A binder for this site on YtkD, a nucleoside triphosphatase from Bacillaceae, faces a mixed chemical problem. Tyrosine rings, charges of both signs and a glycine-rich loop that offers mostly backbone all share one surface. The starting design is a helical minibinder of 91 residues. Every effect reported here rests on a computed assessment of a predicted structure, and nothing is measured.

Target sequence: MQEFYDYYNNPVKLSFKDHPFSSEPKHVWVICQYRGKWLLTEHKERGLEFPGGKVEEGETASEAAVREVKEETGGIVDQLRYVGQYFVKGKGGTIIKNVYFAEVLQLREEAHYFETNGPVLLEQLPEALPRQKEYSFMMKDKVLPCCLERIGTA

Starting binder sequence: SRRKNGVMHEALDFVVGELYGFLDNFVEDKSIKREMRRGAERYEEDDEALIEFLIRLFQRIAREERSADYREGAREFVEELREAREEVRAQ

Predicted complex (target, then binder):
Amino acid sequence: MQEFYDYYNNPVKLSFKDHPFSSEPKHVWVICQYRGKWLLTEHKERGLEFPGGKVEEGETASEAAVREVKEETGGIVDQLRYVGQYFVKGKGGTIIKNVYFAEVLQLREEAHYFETNGPVLLEQLPEALPRQKEYSFMMKDKVLPCCLERIGTA
Amino acid sequence: SRRKNGVMHEALDFVVGELYGFLDNFVEDKSIKREMRRGAERYEEDDEALIEFLIRLFQRIAREERSADYREGAREFVEELREAREEVRAQ
């Protein structure tokens, strides 16, 4: 269990155990790779980030993860692995998100990427990412580096 | 007040990012997010006008939203917008 604050100073709890905060999380976040590169999307209001969003009615969190990657990047997920779950005590209430790691087999051009401007491929993430203005606040706390460490050692 | 070099004041930019996050995470009514986008476009050259628009929008949420948590969140954002307004005025 790790505890820290997000970019907006909300309390965060991150765990790599199996769904310790909720068996029915309402949000997903998907750390994606395509051909050894990091696959991000450019959110129209937030900037560069890994894909994610709300779990829809009648949808599992895993299904939402696959759908969000396709909608926001055109990526067709080949393998999806649960990484962990995190809890944010936000101003409008608690947010519980599943974090996944996705290997994307194929990128297809889509007519629309909904809330984003589509895929962005990076060889490397910037070392001082939290100071990079073009990146979303979702990329700017310890969730990302902790999850990347977990992914790299597993 | 008018933006310097076409760039939103950093205090306002910070709060605006948080407002979009709040709307994305908690608010089901997509019309509120559309109103915010339209306000951002309409007042793109005037940080104070945008702040005043956003204060009125979130004051409405604080009065009318059925969720007590969302109403409280909206009230907190009104206070953050007021703080950003003071920073813009002090510029």

Trial 1 makes E18V in the binder's first helix, after which it is predicted to bind far less tightly. Binder E18 lies against target Y8 and K91, with a backbone hydrogen bond to the former and a salt bridge to the latter. Valine yields no reliable pose, plausibly because a short, neutral side chain cannot pair with the lysine. The starting design stays.

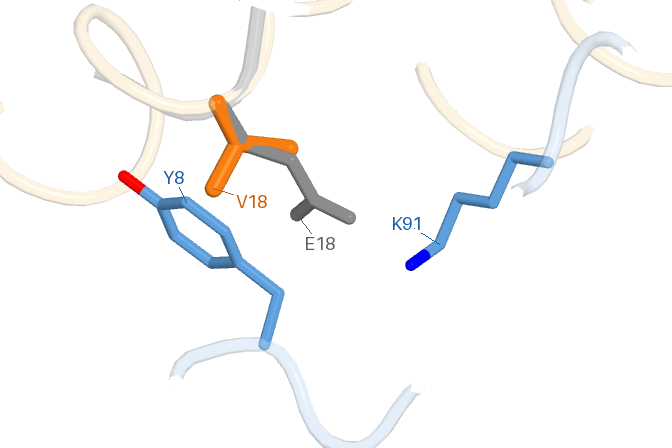
E18V laid onto the earlier pose near target Y8 and K91, with the old side chain gray, the new one orange and target residues blue. Each close-up shows one of several predicted models, with close polar atoms joined by dashes; the text goes by what most predictions agree on, which may be fewer bonds.

Should the binder carry G17K, as in trial 2, its predicted affinity rises. The glycine only grazes target Y8, while the lysine also brushes target E45 and F137. Such light contacts do not explain the gain, although attraction to E45 or a steadier first helix could contribute. G17K is carried forward.

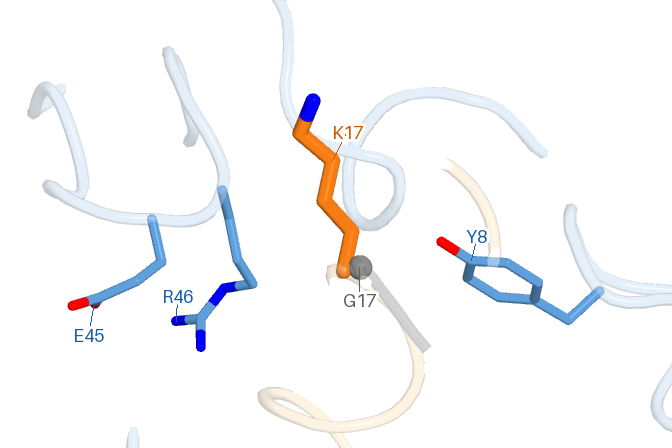
G17K with target Y8, E45 and R46.

In trial 3, the computed effect of F22E on binding, judged against the best design so far, is a large reduction. Binder F22 rests on target G92 in the glycine-rich loop, and the variant cannot be placed with confidence. A carboxylate is probably a poor replacement for a ring covering backbone, since it is costly to strip of water. F22 is kept.

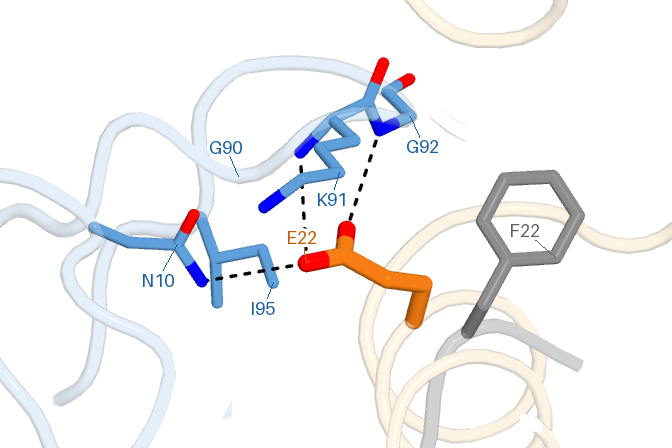
F22E with target N10, G90, K91, G92 and I95.

Following Y20F in trial 4, the binder is expected to bind less tightly. Either ring packs against target E45, but binder E76 loses its contact with target K91. The missing hydroxyl may suit the polar surroundings of E45, though no hydrogen bond is modelled there. Y20 stays.

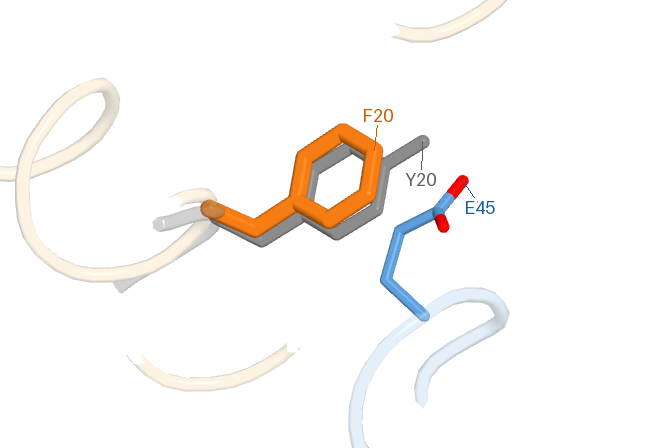
Y20F beside target E45.

With N25D in trial 5, predicted affinity holds about steady. Binder N25 hydrogen bonds to target H27 and leans on target I95. Aspartate keeps only the packing, and binder E76 leaves target K91. The hydrogen bond therefore seems to add little, and the substitution is not adopted.

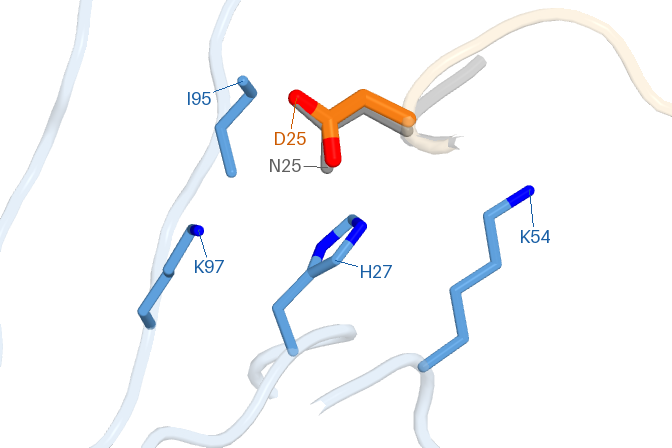
N25D with target H27, K54, I95 and K97.

The modelled effect of F26Y on binding, in trial 6, is an improvement. Binder F26 covers target G92, G93 and I95. Tyrosine retains these contacts, extends to target G90 and hydrogen bonds to the backbone of G93, although binder E76 comes away from target K91. Glycines leave their backbone accessible, which likely rewards a flat ring with a polar tip. F26Y joins G17K.

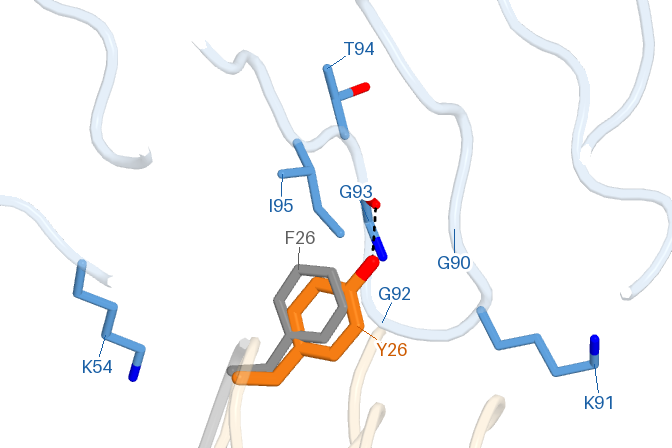
F26Y with target K54 and the stretch from G90 to I95.

After Y26S in trial 7, the binder is predicted to hold the target less tightly. Serine merely skims target K54, K91 and G92, giving up the ring's packing and its bond to target G93. Binder F22 and E76 gain contact with target K91, but a hydroxyl without the ring's reach appears insufficient. Y26 remains.

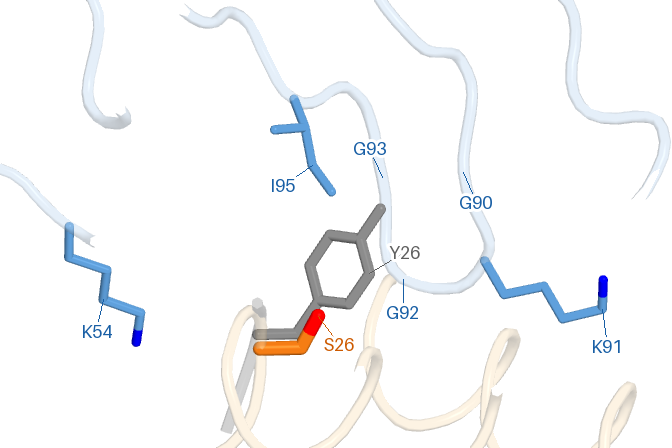
Y26S with target K54, G90 to G93, and I95.

When the binder carries G21K, in trial 8, its computed affinity falls sharply. Binder G21, in the first helix, lightly touches target F137, and with lysine no dependable complex emerges. The likely reason is that the helix passes too close to the target here to admit a long side chain. Glycine is retained.

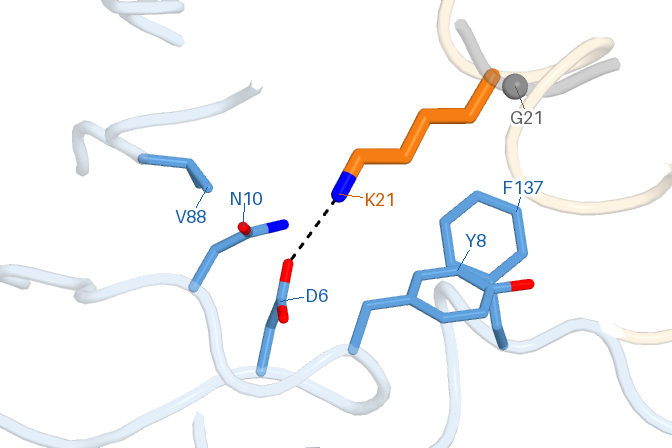
G21K with target D6, Y8, N10, V88 and F137.

In trial 9, the predicted effect of N25L on binding is a large reduction. Leucine packs against target I95 as asparagine does, while target K91 gains packing from binder F22 and loses it from binder E18. The local contacts do not explain so large a drop, though a position near target H27 may prefer a small polar group. N25 stays.

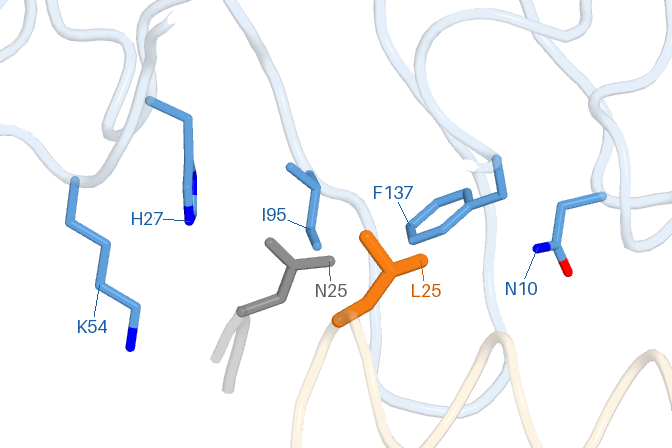
N25L with target N10, H27, K54, I95 and F137.

Following Y20Q in trial 10, binding is expected to be far weaker. The binder's tyrosine lies against target E45, whereas the glutamine variant has no trustworthy pose. Set beside the milder loss with phenylalanine, this suggests that the ring matters most and that polarity alone cannot replace it. Y20 is again kept.

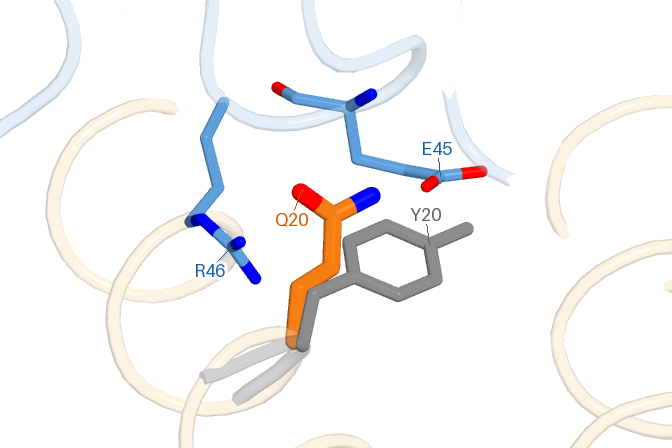
Y20Q laid onto the earlier pose, with target E45 and R46.

Should the binder carry E18R+Y70T, as in trial 11, its predicted affinity drops steeply. Beforehand, binder E18 pairs with target K91, and binder Y70, in the fourth helix, rests on target G92. Afterwards the binder's placement is uncertain. Repulsion between arginine and K91 is a reasonable suspect, but the trial cannot separate the substitutions, and neither is retained.

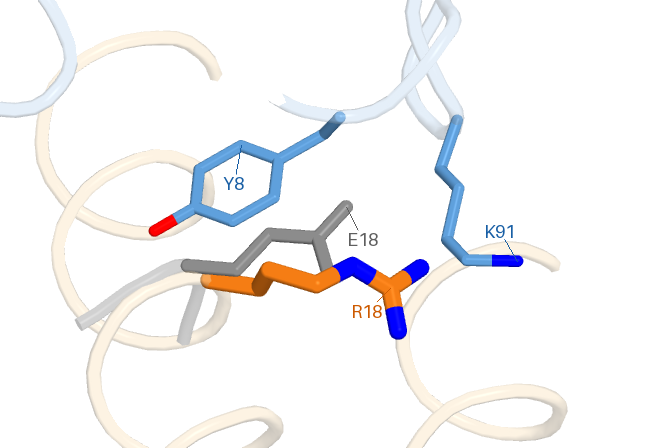
E18R with target Y8 and K91.

The computed effect of E18H on binding, in trial 12, is a large reduction. No convincing pose replaces the one in which glutamate engages target Y8 and K91. Valine, arginine and histidine differ in shape but all lack a negative charge, which is consistent with a need for the salt bridge. E18 stays.

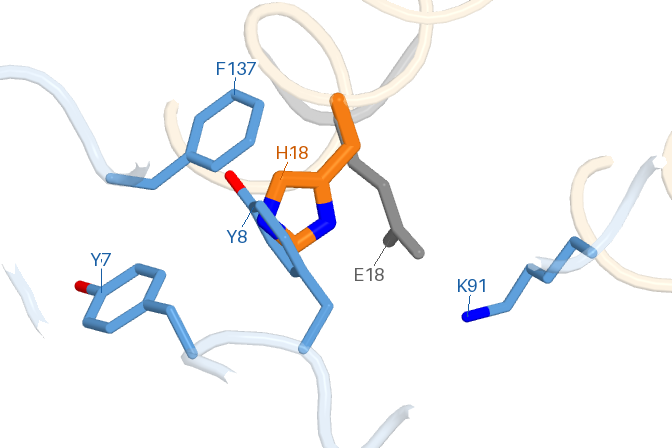
E18H laid onto the earlier pose, with target Y7, Y8, K91 and F137.

Following Y70V in trial 13, the binder is predicted to bind more tightly. Valine meets target G92 as tyrosine does. Binder F22 now packs against target K91, while binder E80 loses its salt bridge to that lysine. A smaller side chain may let the loop settle differently, though the contacts leave the cause open. Y70V is carried forward with G17K+F26Y.

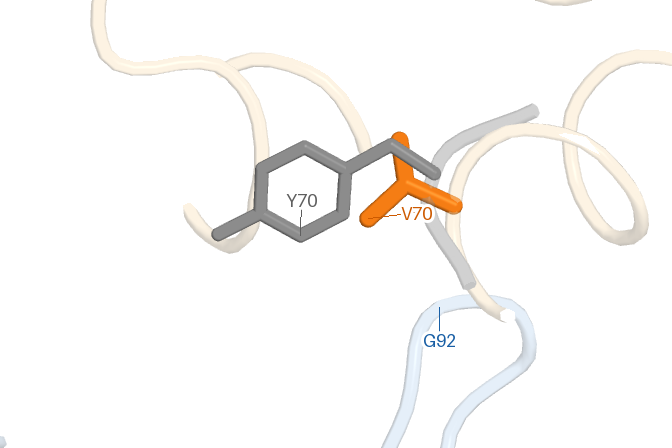
Y70V beside target G92.

With F14Y in trial 14, modelled affinity falls a long way. Binder F14, in the first helix, packs against target Y7 and Y8 and has a backbone hydrogen bond to Y8. The tyrosine holds no lasting contact, binder E18 stops packing against target K91, and binder N25 loses its bond to target H27. In this setting the added hydroxyl seems to unseat the helix, and the substitution is set aside.

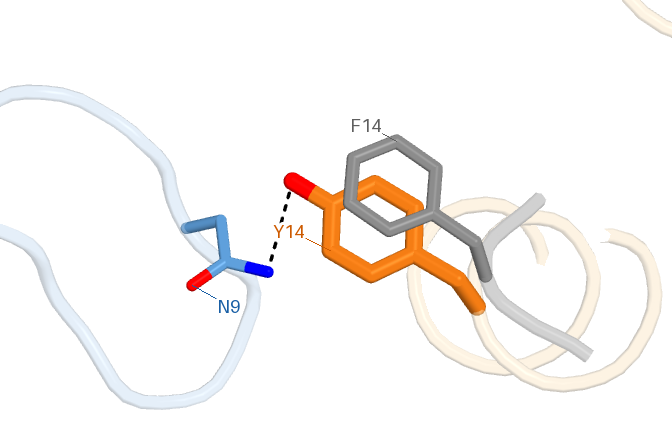
F14Y with the old binder laid onto the new pose, near target N9.

Trial 15 applies N25D to the updated design, and the predicted effect on binding is about neutral. Once more the bond to target H27 disappears while packing against target I95 persists. Given the result with leucine, a compact polar side chain appears to count for more than that bond. N25 is retained.

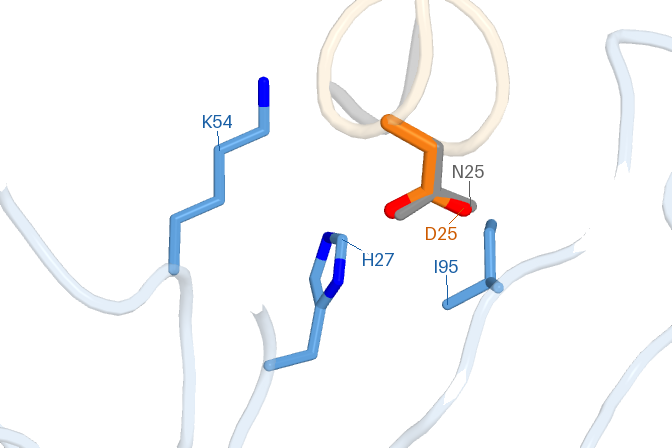
N25D with target H27, K54 and I95.

Following F14Y+F77L in trial 16, the binder is expected to bind more tightly than the best design so far. Binder Y14 keeps the phenylalanine's contacts with target Y7 and Y8 and adds a hydrogen bond to the backbone of Y7. In the fourth helix, L77 packs against target K91 as F77 does, and binder E80 regains its salt bridge there. Since F14Y alone fares badly, the smaller leucine may give the tyrosine room to fit. F77L is not tested alone, so its independent value is unknown. Both substitutions are kept.

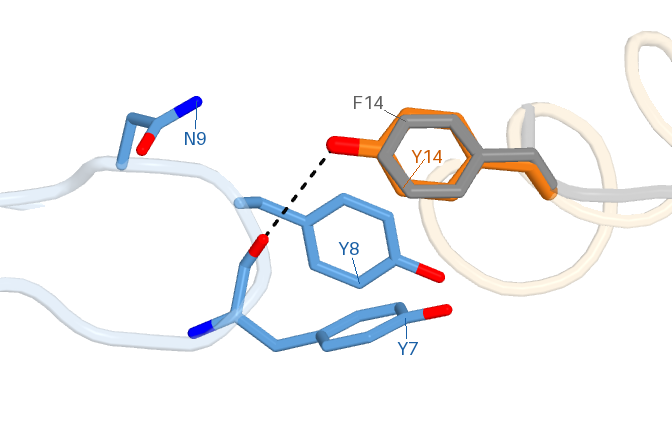
F14Y with target Y7, Y8 and N9.

The best design overall carries F14Y+G17K+F26Y+Y70V+F77L. Its interface is modelled with confidence, and its predicted binding is far better than that of the start.

Final binder sequence: SRRKNGVMHEALDYVVKELYGFLDNYVEDKSIKREMRRGAERYEEDDEALIEFLIRLFQRIAREERSADVREGARELVEELREAREEVRAQ

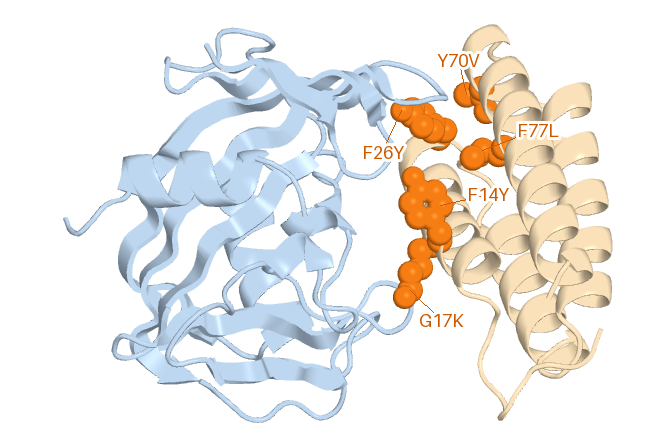
The whole final complex, with the target pale blue, the binder pale orange and side chains that differ from the start as orange spheres.

The predictions favor a binder whose first helix carries most of the interface. They call for glutamate at position 18 against target Y8 and K91, tyrosine at 20 against target E45, phenylalanine at 22 beside the glycine-rich loop, and tyrosine at 26 to cover that loop and bond to its backbone. Binder position 21 does better as glycine than lysine, 17 shows the reverse, and 25 accepts asparagine or aspartate. Position 14 presents a ring to target Y7 and Y8, with tyrosine favored only alongside binder L77, and valine is preferred to tyrosine at 70.

Salt bridges surround this core, from binder D24 to target R46, binder K33 and R37 to target E115, R37 to target E45, and binder E80 to target K91, although no trial substitutes these residues. The changes the predictions most disfavor are removing the acid at binder position 18, losing the rings at 20 or 22, placing lysine at 21 or leucine at 25, and introducing Y14 while F77 remains.